# Side-chain swaps in a minibinder against ThiS

The target is thiamine biosynthesis protein ThiS from Streptomycetaceae.

Target sequence: MIIVCAGSLLRFADYRREIPVDAPTVRAALAHLAREHPALGAVLLDDRGALRRHHRLLRGGDLLTDDGLDLPVADRDRVEILTSISGG

Starting binder: LSALFRMIREFFRRGPGRAHVFMRWILKNYPAEEIIEVAELVISGRSEPVSPAMLQFVIDLPYDLIALAKERGDTKAAERYERYAKRLEPLQ

A model of the two together, with the target as the first chain:
């Protein structure tokens, strides 16, 4: 699968917009991403390894729910990380 | 005020559904220099007041410019945009 980063998150991903990750699920891909990019992992995941609430994930343009993180992924799947816009 | 600034303002005035699609469209269709000028204007506080959502959207644009410059191998542009982004970070 491919993880897509944008905006200020790019600072923590060596400015790579597309990061190929070989993982069976989105949850496993995020764990792998956090090991390869510890600073990105710290901004995306809480202490328990769960996605922080102000981030959302799109798979093929559709929002992923927590249940969707454990579904199987294909090699061509693209998952885009969006940061929620808050009041400051 | 540039046409880009007014377009972003109108997008956020209407309710900013699919902001990530709009961001990608801007990055494809506008010169980097114009994007940087708008970002500097808004982040420095020299524009009219903008919503927090619009502010965050504008804050994010320079980082995407850096990534695109690196992808095309334009290291001089990437370094220029990195210096720009670092100069603006204290204002955020």
């Amino acid at each position: 699968m491919i993880i897509v980063c944008a905006g200020s998150l790019l600072r923590f991903a060596d400015y790579r917009r597309e990061i190929p990750v070989d993982a069976p699920t989105v949850r496993a891909a995020l764990a792998h991403l956090a090991r390869e990019h510890p600073a990105l992992g710290a901004v995306l995941l809480d202490d328990r390894g769960a996605l922080r609430r102000h981030h959302r994930l799109l798979r093929g343009g559709d929002l992923l729910t927590d249940d969707g993180l454990d579904l199987p992924v294909a090699d061509r799947d693209r998952v885009e990380i969006l940061t929620s816009i808050s009041g400051g | 005020l540039s046409a880009l600034f007014r377009m972003i303002r109108e997008f956020f005035r209407r309710g900013p559904g699919r902001a990530h699609v709009f961001m990608r469209w801007i990055l494809k269709n506008y010169p980097a220099e114009e994007i940087i000028e708008v970002a500097e204007l808004v982040i420095s506080g020299r524009s009219e007041p903008v919503s927090p959502a619009m502010l965050q959207f504008v804050i994010d644009l320079p980082y995407d410019l850096i990534a695109l410059a690196k992808e095309r191998g334009d290291t001089k542009a990437a370094e220029r945009y990195e210096r720009y982004a670092k100069r603006l970070e204290p204002l955020q």

Every structure and binding effect described here is computed, not measured.

## The interface rim and target R17

What does G to L at binder position 17 do? It is expected to help, and this mutant becomes the parent, the design on which further swaps are made and judged. Neither residue at this loop site has a lasting contact with the target, so contacts do not explain the gain.

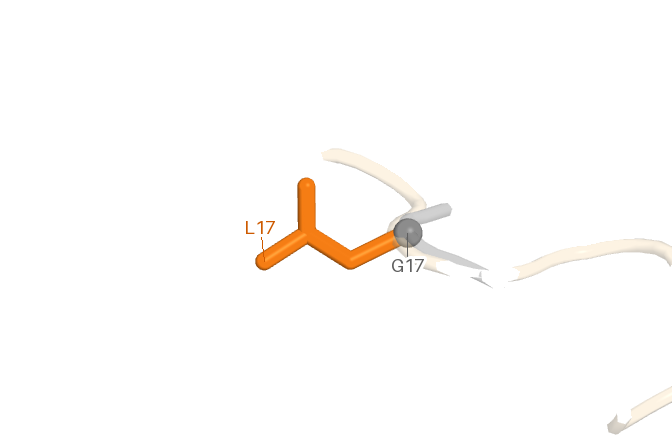
G to L at position 17, with no target residue near enough to draw; close-ups show old side chains in gray, new ones in orange and target residues in blue. Dashes in these pictures mark polar contacts in a single prediction; the text follows the consensus of the predictions, so the two can differ.

How about L to M at position 68? The swap is predicted to stabilize the complex and is kept. Both side chains rest against target R17 from helix 4, and binder Y63 gains a contact with target L10. Flexible methionine may fit more easily along the arginine's carbon chain.

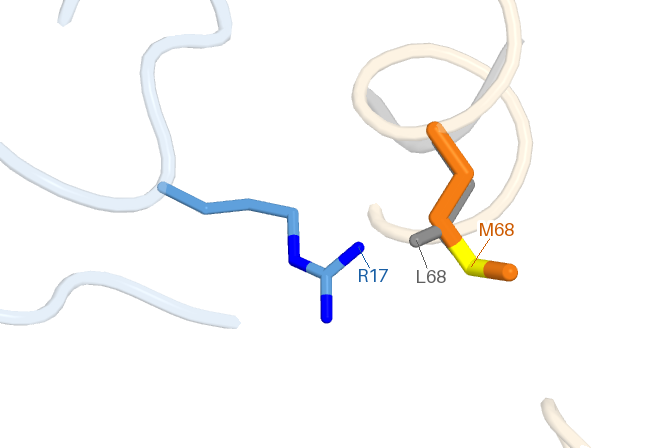
L to M at position 68, beside target R17.

## Around target residues A6 to Y15

What follows from M to R at position 23 with I to V at position 66? The pair is expected to help, giving a new parent. In helix 2, R23 grazes target A6, where methionine has no steady contact, and the smaller V66 stays against target Y15. Binder E82 now meets Y15 too, and binder Q92 hydrogen-bonds to target S8. In exchange, binder D60 loses its hydrogen bonds to S8, and binder E89 its salt bridge to target R11. This mutant alone cannot divide the credit.

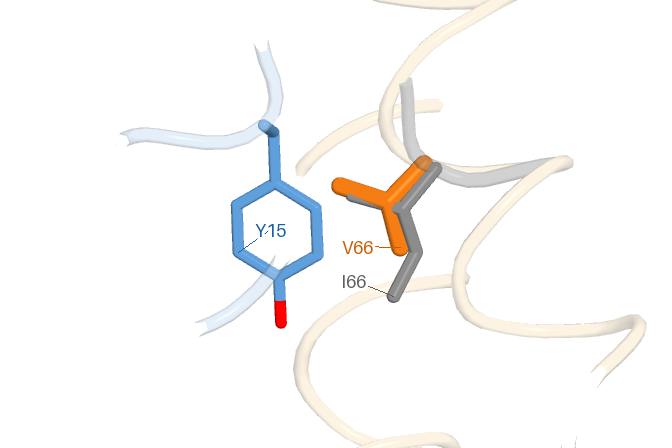
I to V at position 66, beside target Y15.

What if D to L at position 60 accompanies E to A at position 82? Strong destabilization is predicted, and the parent stays. In the parent, D60 lies against target G7 and E82 against target Y15, but the mutant cannot be placed reliably. Leucine may suit the polar backbone near G7 poorly, though either swap could be responsible.

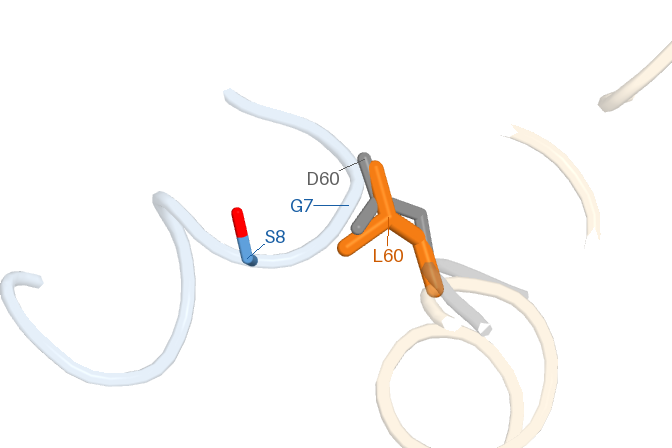
D to L at position 60, overlaid on the parent's pose, with target G7 and S8.

How do R to K at position 23 and A to R at position 85 fare? They are expected to hurt badly and are dropped. Lysine still brushes target A6, and also G7. In helix 5, R85 turns alanine's faint contact with target Y15 into a hydrogen bond, but sits near target R11, where like charges may repel. Binder E82 also loses its contact with Y15.

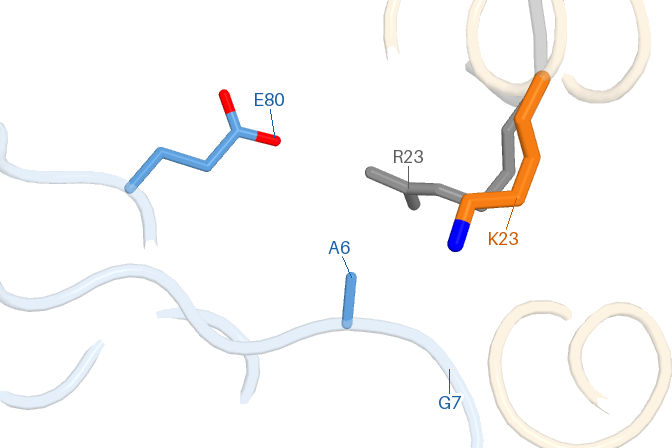
R to K at position 23, with target A6, G7 and E80.

And R to M at position 23 with V to A at position 66? This mutant is predicted to destabilize the complex greatly and is set aside. Methionine gives up the light contact with target A6. Alanine still meets target Y15, but binder K70 leaves that ring and binder Q92 leaves target S8. Alanine may cover the ring too thinly, although its effect is not isolated.

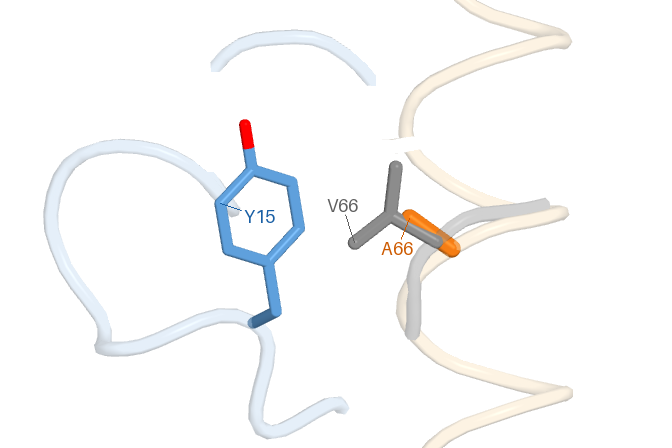
V to A at position 66, beside target Y15.

What comes of R to Q at position 23 plus K to R at position 70? The combination is expected to hurt severely, so neither is kept. Glutamine loses the touch on target A6, while R70 keeps lysine's contact with target Y15 and adds a hydrogen bond to the backbone of target D14. Binder Q92 lets go of target S8 and R11. Extra hydrogen bonds need not mean better predicted binding.

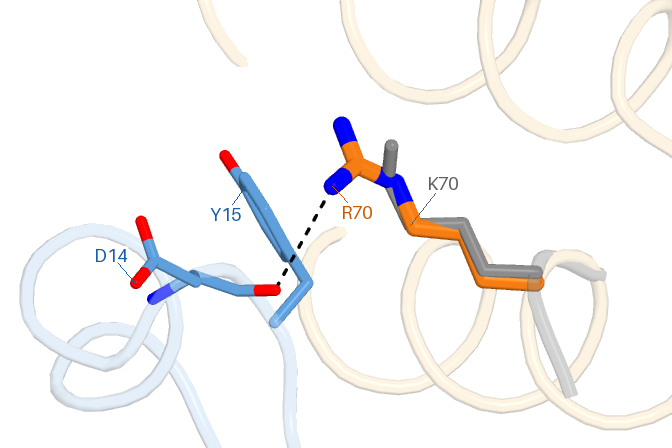
K to R at position 70, with target D14 and Y15.

## The helix 4 face and its surroundings

What happens with P to L at position 52 and E to K at position 71? The prediction is a much less stable complex, and the parent stands. Leucine just reaches target S86, where proline has no steady partner. Lysine breaks the salt bridge from E71 to target R17 and only skims target E18. The charge reversal is a plausible cause, but it is not tested alone.

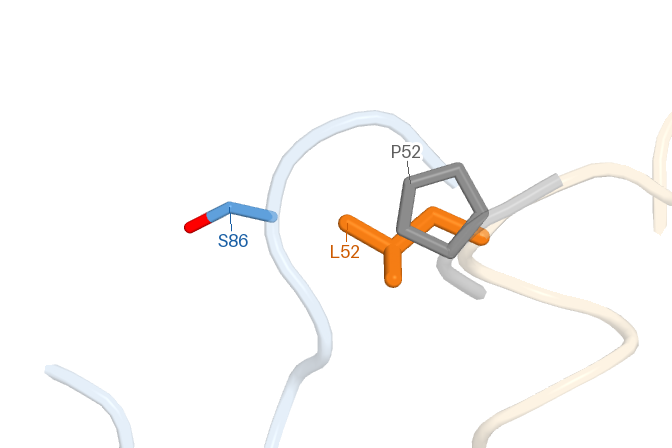
P to L at position 52, near target S86.

How does the binder take F to V at position 57 with Y to S at position 63? These swaps are expected to hurt greatly and are discarded. In the parent, F57 only grazes target I85, whereas Y63 nestles among target G7, S8, L10, R11 and Y15. No dependable arrangement emerges for the mutant, perhaps because serine cannot fill the space the aromatic ring leaves.

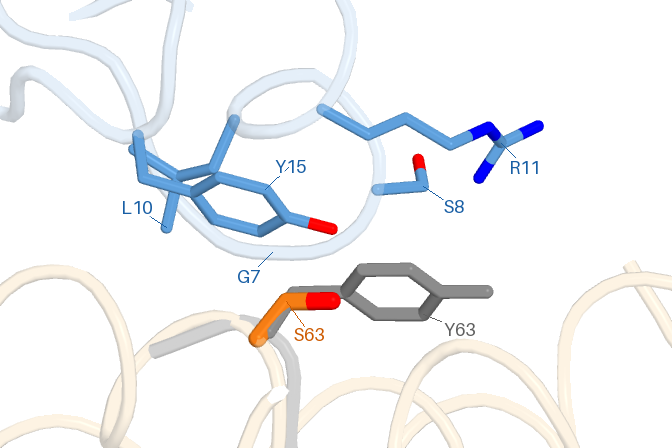
Y to S at position 63, with target G7, S8, L10, R11 and Y15.

What if Y to S at position 63 is paired instead with F to K at position 12? Sharp destabilization is again predicted, and the parent is retained. F12, in helix 1, has no regular target contact, and this mutant's placement is also uncertain. The shared loss of tyrosine points to position 63, though neither mutant isolates it.

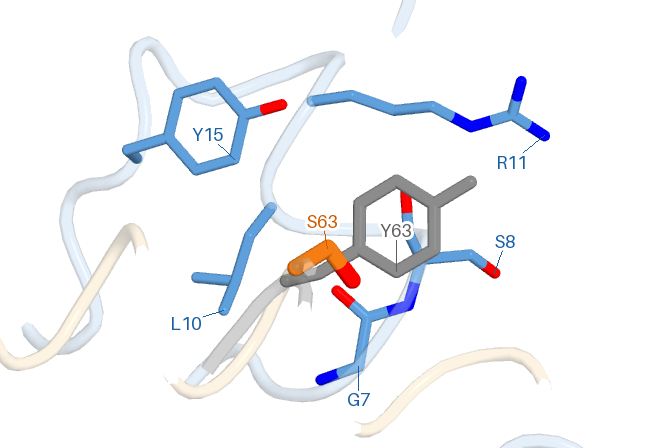
Y to S at position 63, overlaid on the parent's pose, with target G7, S8, L10, R11 and Y15.

Does V to I at position 66 matter by itself? It is expected to hurt considerably, so valine stays. Isoleucine still lies against target Y15, but binder Y63 loses target L10, binder E82 loses Y15, and binder Q92 loses its hydrogen bond to target S8. The extra carbon may nudge neighbors out of place, which suggests that valine contributes to the earlier paired gain.

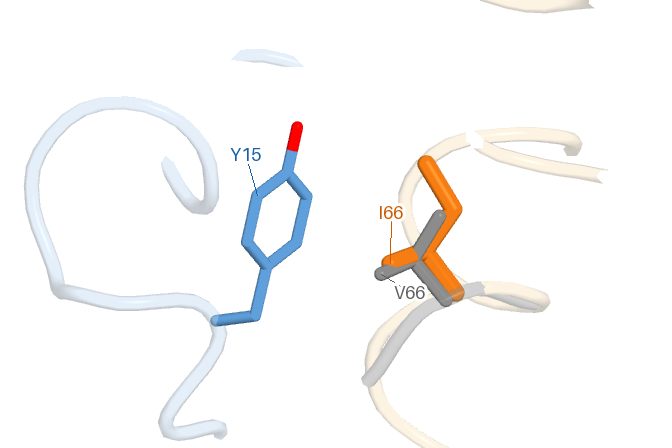
V to I at position 66, beside target Y15.

What about D to G at position 60 with E to W at position 82? Together they are predicted to destabilize the complex markedly and are not adopted. Glycine has only glancing contact with target G7 and S8, while tryptophan keeps glutamate's contact with target Y15. Binder Q92 loses target S8 and R11. Glycine could loosen helix 4, or tryptophan could crowd its neighbors.

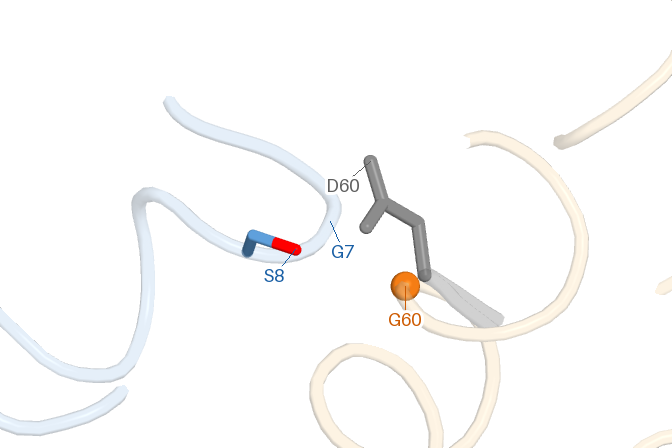
D to G at position 60, with target G7 and S8.

## Near target E80 and I85

What is the effect of R to K at position 24 with A to G at position 53? Predicted stability is about the same, and the parent remains. Lysine preserves the salt bridge from helix 2 to target E80, and glycine, like alanine, only brushes target I85.

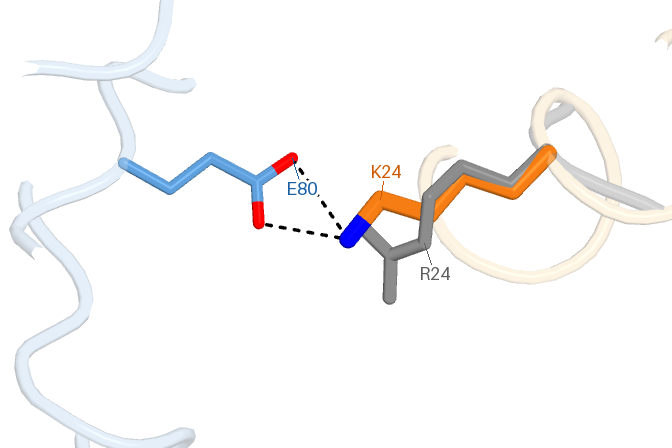
R to K at position 24, facing target E80.

Does F to V at position 12 make a difference? It is expected neither to help nor to hurt, and is not carried forward. Neither residue steadily touches the target. Binder P16 and F57 settle against target I85 and binder Q56 hydrogen-bonds to the backbone of target S86, without evident benefit.

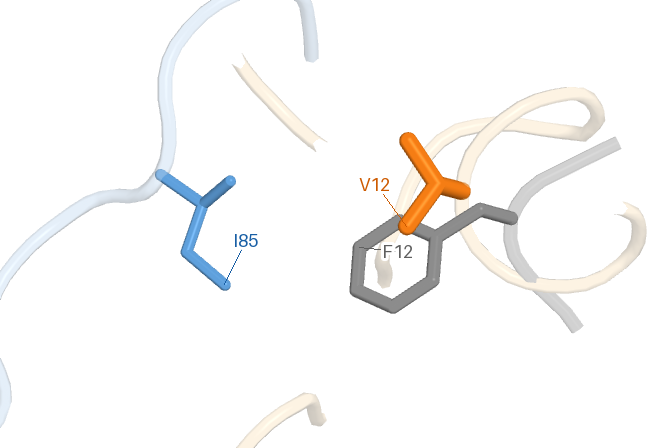
F to V at position 12, with target I85.

How does R to K at position 24 behave alone? The prediction is essentially unchanged, so arginine stays. Both residues form the salt bridge with target E80, suggesting that positive charge matters more here than the shape of the group carrying it.

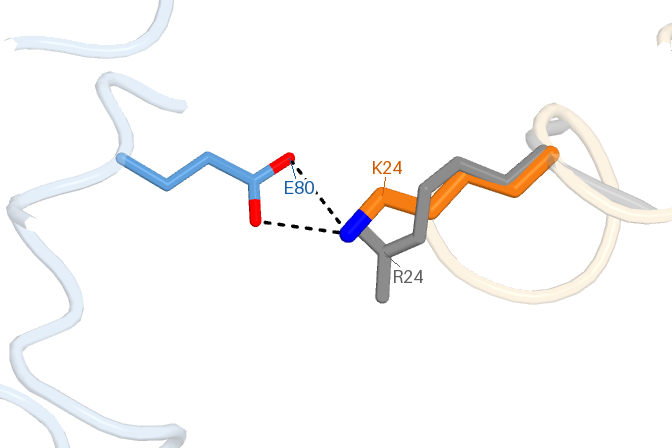
R to K at position 24, with target E80.

## Beside target G7 and Y15

What does D to E at position 60 bring? It is predicted to destabilize the complex and is left out. The side chain's contact moves from target G7 to S8, and binder Q92 loses S8 and target R11, although binder Y63 and E89 gain polar bonds to R11. Since the charge is unchanged, aspartate's shorter reach probably fits better.

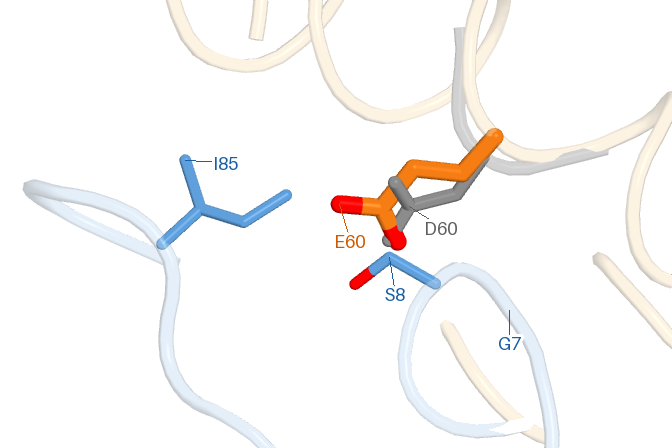
D to E at position 60, with target G7, S8 and I85.

And K to Y at position 70? This swap is expected to hurt, and lysine is retained. Both residues lean on target Y15, so the contacts leave the loss unexplained.

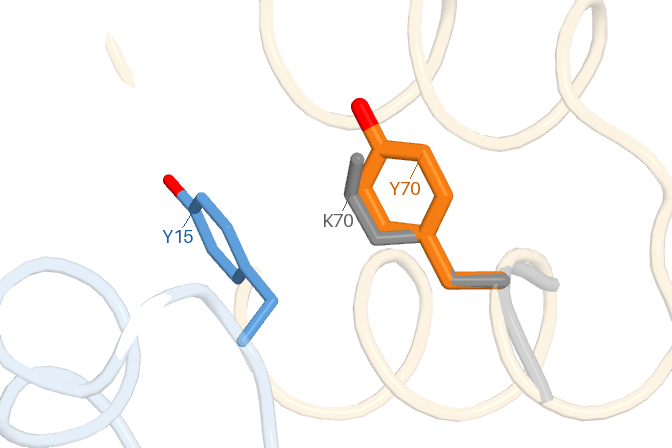
K to Y at position 70, beside target Y15.

## The whole interface

The best design carries L17, R23, V66 and M68. It has a confidently modelled interface and is predicted to form a far more stable complex than the starting binder.

Its sequence: LSALFRMIREFFRRGPLRAHVFRRWILKNYPAEEIIEVAELVISGRSEPVSPAMLQFVIDLPYDLVAMAKERGDTKAAERYERYAKRLEPLQ

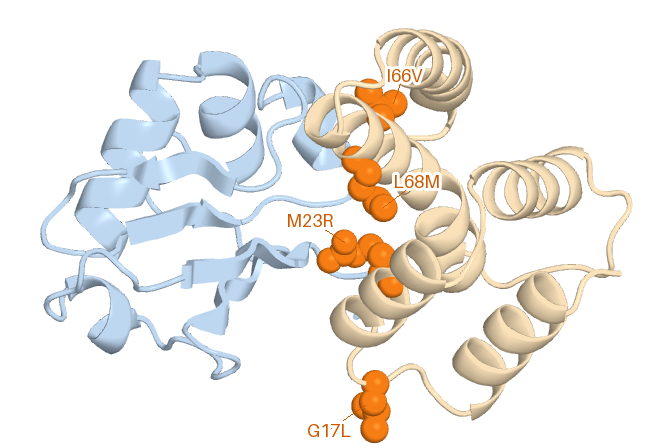
The final complex, with the target pale blue, the binder pale orange and side chains that differ from the start as orange spheres.

What does ThiS want from a binder? The predictions favor an interface centered on helix 4, with aromatic Y63 lying between target G7 and Y15, small A67 against target L10, Y15 and R17, and D64 hydrogen-bonded to the G7 backbone. Single swaps favor aspartate over glutamate at binder position 60, valine over isoleucine at 66, methionine over leucine at 68, lysine over tyrosine at 70 and, away from the target, leucine over glycine at 17.

Around that center, the favored design sets H20 against target L58 and L82, arginine or lysine at 24 opposite target E80, and acidic E71 opposite target R17. Binder E82 meets target Y15, and polar Q92 reaches target S8. The predictions also caution against shrinking binder Y63, replacing R23, or putting positive charge at 71 or 85, although those warnings come only from paired swaps.